The binder covers a surface of a HicB family antitoxin from Lactobacillaceae that is built mainly from strands, bordered by a short helical stretch, a loop and the C-terminal tail. It mixes nonpolar side chains with acidic and basic ones.

Target sequence: MVEKKSGNIALRIDPELHEKITRLAAADQRSVNSYITKVLEKNVENSSFEDRQFVGTTVPGRKINDKNGLVDVSGIYYRYLIEDNQKVDKTANYVILEASGNVLTLRKIEETN

The binder is a nanobody, numbered sequentially along its chain rather than by an antibody scheme.

Starting sequence: QVQLVESGGGLVQAGGSLRLSCAASGFTSSDYLAAWYRQAPGKEREWVAAILPDGSRTRYADSVKGRFTISRDNAKNTVYLQMNSLKPEDTAVYYCNVILLLPSGRSYRYWGQGTQVTVSA

All structures and effects described here are computed predictions for the interface, not measurements. Each trial mutates the incumbent, the best design so far, and is compared with it.

## Trial 1: position 109

Q: What does R109G do in the binder's CDR3?

A: Predicted binding is reduced. Arg109 lies against target Ile109, forms a salt bridge with Glu111, and hydrogen-bonds through its backbone to Glu110 and Thr112. With glycine, no reliable pose emerges. Losing the side chain and loosening the backbone could both contribute.

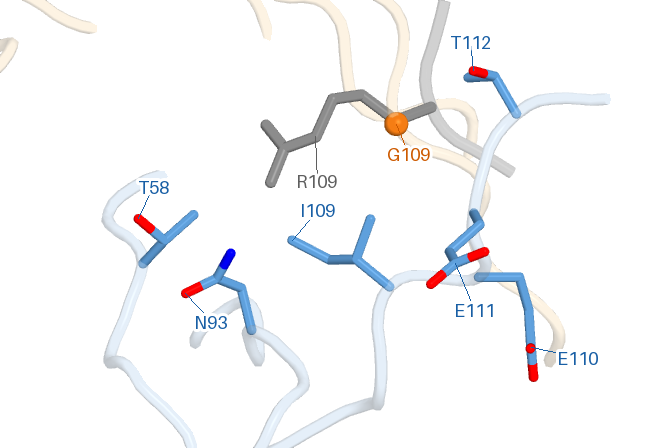
R109G beside target Ile109, Glu110, Glu111 and Thr112, with the old side chain gray, the new one orange and target residues blue. Only one of the repeated predictions is pictured each time, with dashes for its possible hydrogen bonds; the text goes by what most predictions agree on, which may be fewer bonds.

## Trial 2: positions 57 and 109

Q: How does R57Q fare with R109Q?

A: The pair is a predicted loss. Arg57, in CDR2, only grazes target Gln53 and Ala99, whereas Arg109 pairs with target Glu111. The mutant cannot be placed confidently. Losing that salt bridge is a plausible cause, though neither mutation is isolated.

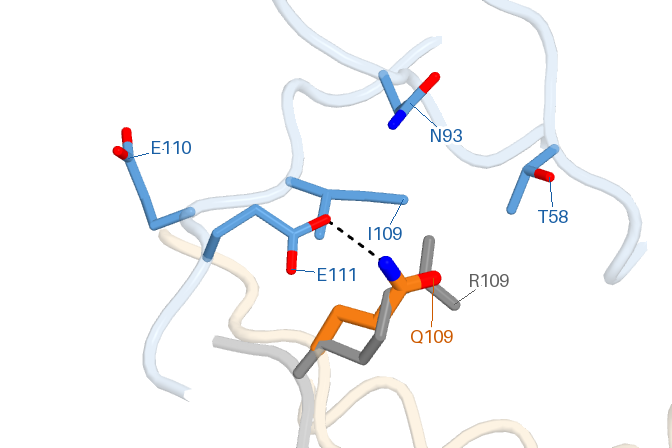
R109Q near target Ile109, Glu110 and Glu111.

## Trial 3: positions 106 and 107

Q: What follows from R106Q and S107A in CDR3?

A: Predicted binding is improved, and this design becomes the incumbent. Gln106 gives up arginine's salt bridge with target Glu110 and only brushes target Arg107. Ala107 loses serine's hydrogen bond to that arginine but keeps the packing and the backbone pairing with Glu110. Binder Arg59 also gains contact with target Thr57. The lost polar bonds seem dispensable, but the contacts do not clearly explain the gain.

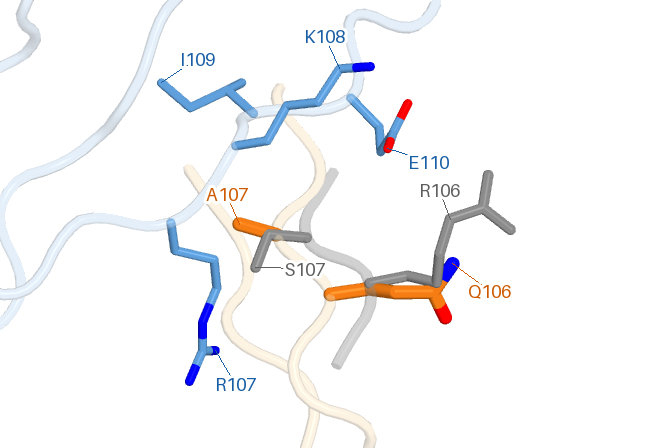
R106Q and S107A beside target Arg107, Lys108, Ile109 and Glu110.

## Trial 4: position 105

Q: What is the effect of G105Y in CDR3?

A: It is a predicted gain and is carried forward. Gly105 offers just a backbone hydrogen bond to target Arg107, while tyrosine packs against target Glu83 and Asp84. The backbones of binder Leu102 and Gln106 now bond to Arg107 instead. Reaching new surface with the ring probably outweighs the contacts that binder Arg59 and Ile99 lose with target Thr57 and Ile109.

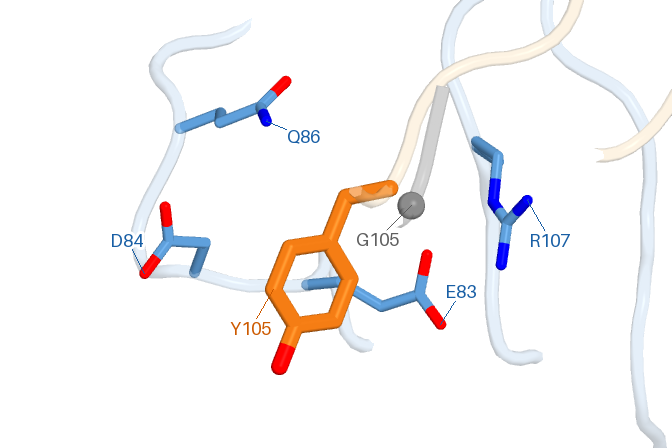
G105Y with target Glu83, Asp84, Gln86 and Arg107.

## Trial 5: position 107

Q: What happens with A107S, which restores the starting residue?

A: The design is less likely to bind, by the model, so alanine stays. Both residues rest on target Arg107 and pair with the Glu110 backbone, and binder Arg59 even gains a bond to the target Val55 backbone. The contacts leave the loss unexplained, though serine's hydroxyl may be costly to bury without a steady partner.

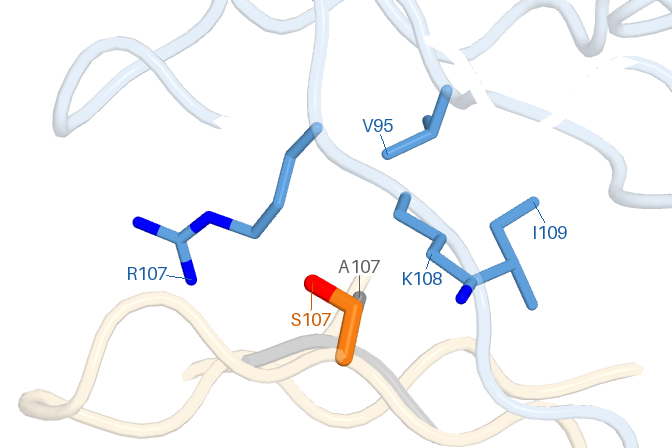
A107S among target Val95, Arg107, Lys108 and Ile109.

## Trial 6: positions 59 and 109

Q: How do R59Q and R109L compare with the incumbent?

A: They bring a large predicted loss. Arg59, in CDR2, packs on target Gln53, and Arg109 holds the target's tail. No dependable pose remains. Leucine is nonpolar enough for target Ile109 but cannot pair with Glu111, although either mutation could be responsible.

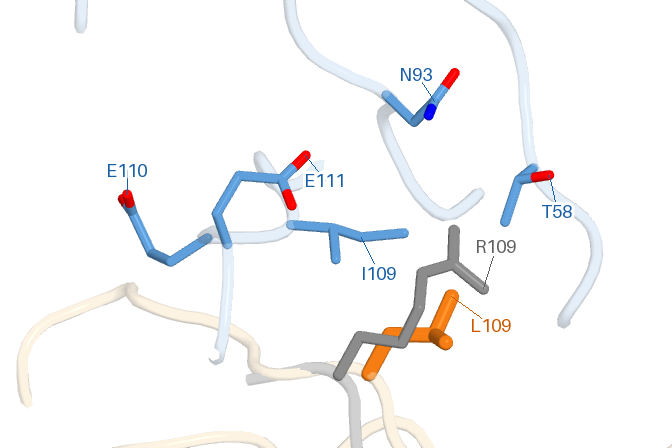
R109L near target Ile109, Glu110 and Glu111.

## Trial 7: positions 59 and 101

Q: What if R59Q is combined with L101T?

A: Predicted binding is sharply reduced. In the incumbent, Arg59 meets target Gln53, and CDR3's Leu101 makes a hydrophobic contact with target Leu97. Both replacements are shorter, and the mutant's placement is uncertain. R59Q is common to this trial and the previous one, which makes it a suspect without isolating it.

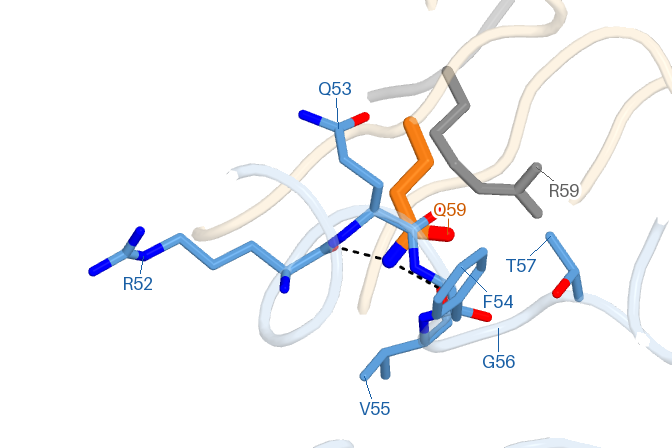
R59Q beside the target stretch from Arg52 to Thr57.

## Trial 8: positions 105 and 110

Q: What do Y105R and Y110R do in CDR3?

A: They are expected to hurt badly. Tyr105 lies on target Glu83 and Asp84, and Tyr110 on target Thr112. With arginines there, the model finds no convincing arrangement. Positive charge looks suited to these acidic surroundings, yet apparently cannot replace the packing of one or both rings.

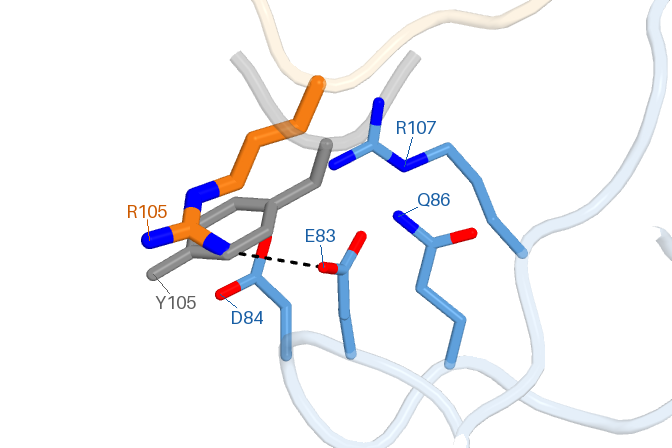
Y105R near target Glu83, Asp84, Gln86 and Arg107.

## Trial 9: position 101

Q: How does L101M fare alone?

A: Predicted binding is reduced. Methionine keeps leucine's contact with target Leu97 and also reaches target Arg107. Touching more is not necessarily better: the branched, less flexible leucine may simply fit this spot more closely.

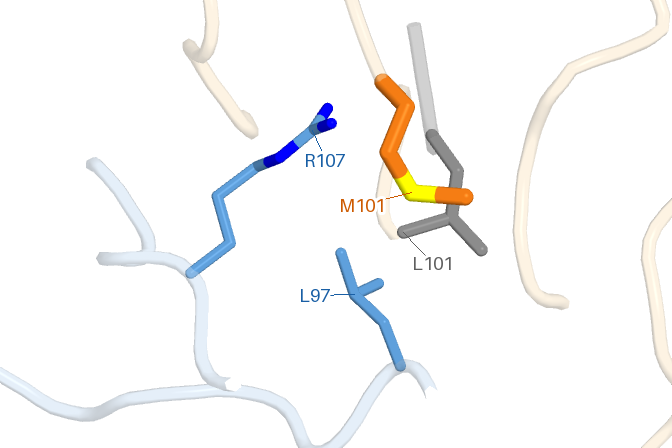
L101M with target Leu97 and Arg107.

## Trial 10: positions 101 and 102

Q: What comes of L101N with L102K?

A: The design is far less likely to bind, by the model. Leu101 covers target Leu97, and the Leu102 backbone bonds to target Arg107. The mutant has no trustworthy pose. Asparagine is a polar partner for a nonpolar residue, and lysine adds positive charge near an arginine, so either could be at fault.

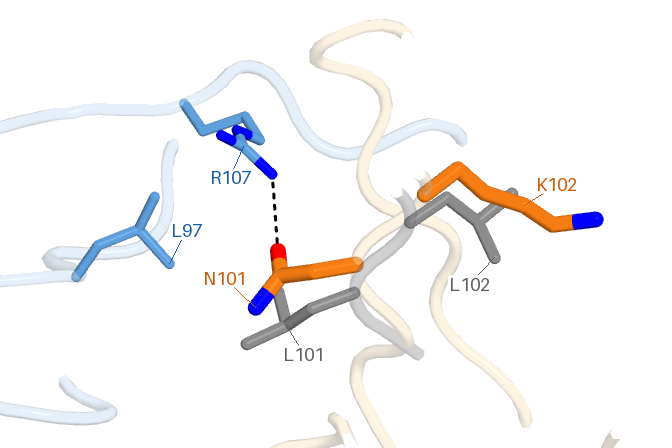
L101N and L102K near target Leu97 and Arg107.

## Trial 11: positions 105 and 106

Q: What is the result of Y105M and Q106W?

A: It is a large predicted loss. Met105 touches target Glu83 but, unlike tyrosine, misses Asp84. Trp106 packs on target Glu110 and lacks the backbone bond that Gln106 makes to target Arg107. Together they seem to weaken the loop's hold on this region.

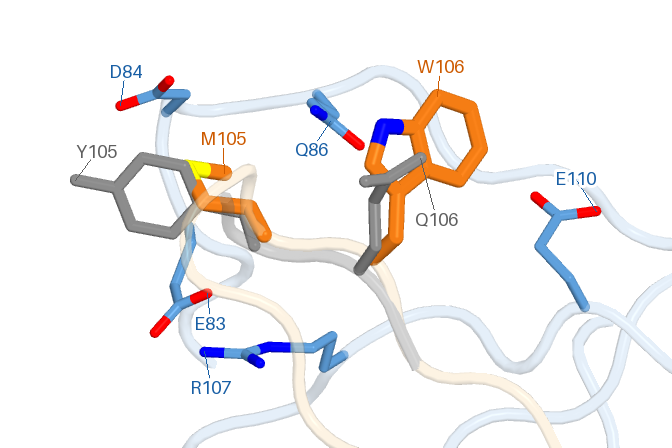
Y105M and Q106W with target Glu83, Asp84, Arg107 and Glu110.

## Trial 12: positions 52 and 108

Q: What about L52V in CDR2 with Y108L in CDR3?

A: Predicted binding is essentially unchanged, and the incumbent stays. Val52 meets target Val55 as leucine does. Leu108 keeps tyrosine's contact with target Glu110 but loses Thr112, while binder Gln106 gains a hydrogen bond to Glu110. Smaller nonpolar residues appear tolerated here, unless opposing effects cancel.

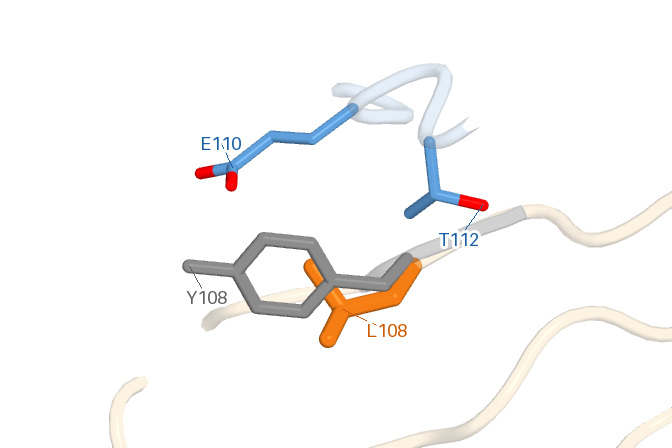
Y108L beside target Glu110 and Thr112.

## Trial 13: positions 57 and 109

Q: How does R57I fare with R109K?

A: The pair is expected to hurt. Ile57 removes a like-charge approach to target Arg52 but makes no lasting contact. Lys109 keeps target Ile109 and a backbone bond to Thr112, yet loses the Glu111 salt bridge and the backbone pairing with Glu110. This suggests that arginine's shape matters as well as its charge, though R57I may contribute.

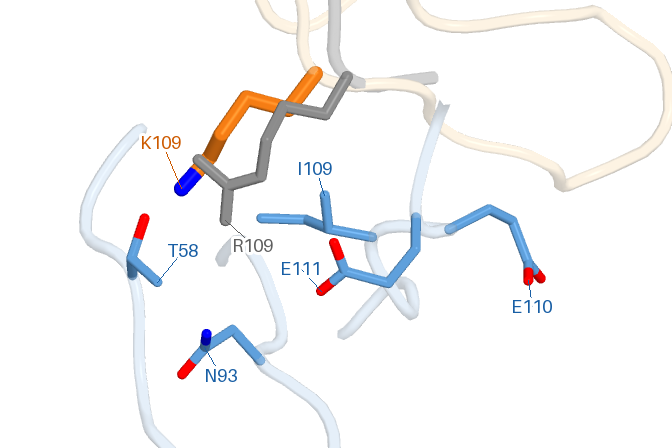
R109K near target Ile109, Glu110 and Glu111.

## Trial 14: positions 56 and 108

Q: What do S56G in CDR2 and Y108F in CDR3 do?

A: The design is more likely to bind, by the model, and becomes the incumbent. Neither residue at 56 touches the target consistently, and Phe108 packs on target Glu110 and Thr112 just as tyrosine does. Elsewhere, binder Leu52 reaches target Gly56, Arg59 bonds to the target Val55 backbone, and binder Ile99 regains target Ile109. The nanobody may sit more snugly, but the credit cannot be divided.

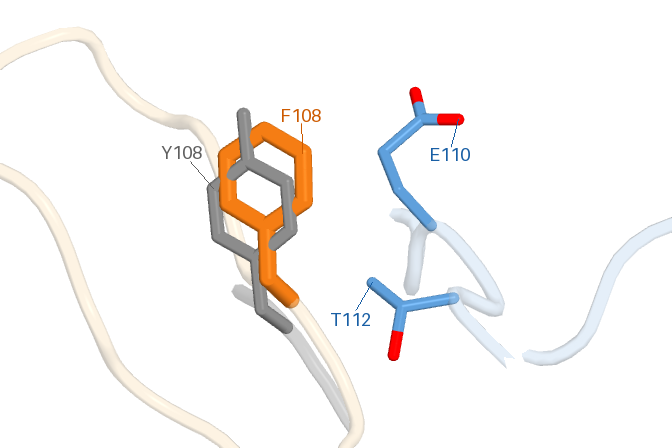
Y108F beside target Glu110 and Thr112.

## Trial 15: positions 33 and 107

Q: What follows from L33Y in CDR1 with A107N?

A: Predicted binding falls steeply. Leu33 sits on target Gly56 and Val95, and Ala107 on target Arg107. The mutant cannot be positioned reliably. Both replacements are larger and more polar, so crowding at either site is plausible.

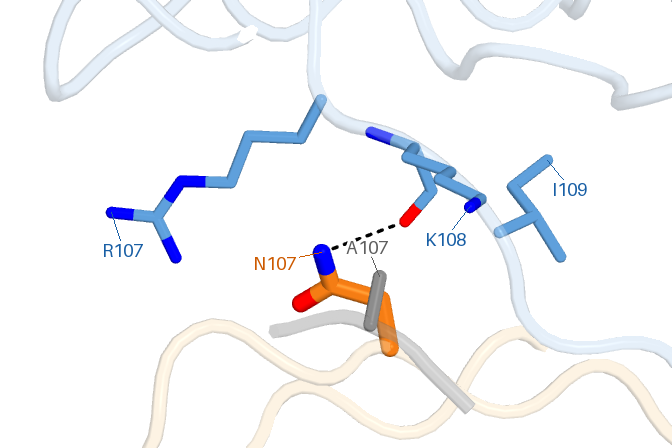
A107N near target Arg107, Lys108 and Ile109.

## Trial 16: positions 52 and 109

Q: What is the effect of L52F with R109N?

A: They give a large predicted loss. Phe52 keeps target Val55 but loses Gly56. Asn109 retains only the packing on target Ile109, without the salt bridge or backbone bonds. Binder Leu33 and Arg59 also lose contacts. New packing by binder Trp47, Leu101 and Gln106 suggests a shifted fit that does not compensate.

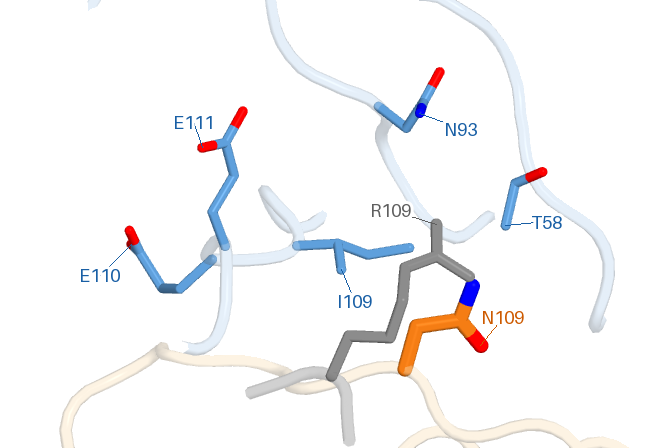
R109N near target Ile109, Glu110 and Glu111.

## Trial 17: positions 107 and 108

Q: What happens when A107S and F108Y restore the starting residues?

A: Predicted binding is reduced, so the incumbent stays. Position 107 still meets target Arg107 and Glu110, and position 108 still meets Glu110 and Thr112, so the contacts offer no explanation. A107S alone is a predicted loss in trial 5, which leaves the share of F108Y unknown.

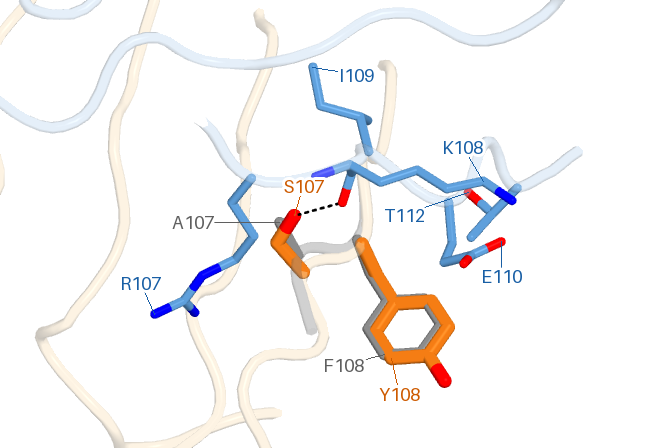
A107S and F108Y with target Arg107, Ile109, Glu110 and Thr112.

## The resulting design

The best design is that of trial 14, carrying S56G, G105Y, R106Q, S107A and Y108F. Its predicted binding is much improved over the start, although confidence in the modelled interface is only moderate.

Final sequence: QVQLVESGGGLVQAGGSLRLSCAASGFTSSDYLAAWYRQAPGKEREWVAAILPDGGRTRYADSVKGRFTISRDNAKNTVYLQMNSLKPEDTAVYYCNVILLLPSYQAFRYWGQGTQVTVSA

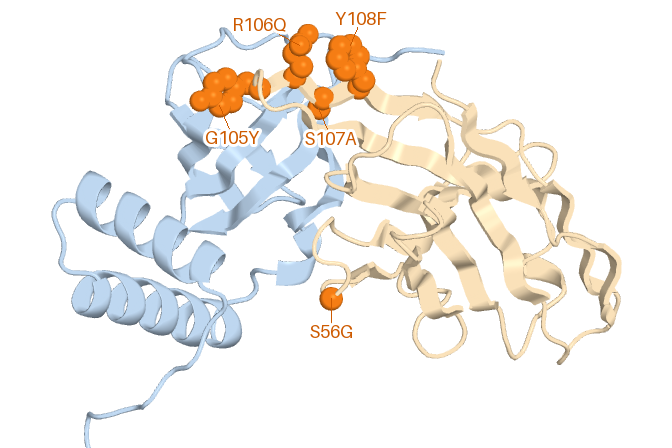
The whole final complex, with the target pale blue, the binder pale orange and side chains that differ from the start as orange spheres.

## What this target wants

The predictions favor a CDR3 that pairs backbone to backbone with the target's tail, with binder Arg109 lying on target Ile109 and bridging to Glu111. Every design replacing this arginine fares worse in the model, though only glycine is tried alone. Nearby, the predictions favor alanine at binder position 107 and tyrosine at 105, against target Glu83 and Asp84. Gln106 and Phe108 belong to predicted gains, but neither is isolated.

On the target's nonpolar patch of Val55, Val95 and Leu97, the favored design uses aliphatic side chains: Leu33, Leu52, Ile99 and Leu101. Binder Arg59 bonds to the target backbone at the edge of this patch, and Arg57 pairs with target Glu98.

The predictions argue against serine at binder position 107 and methionine at 101. Less certainly, since these come from paired mutations, they discourage aromatic residues at 33, 52 and 106, polar residues at 101, glutamine at 59, and trading the rings at 105 and 110 for positive charge.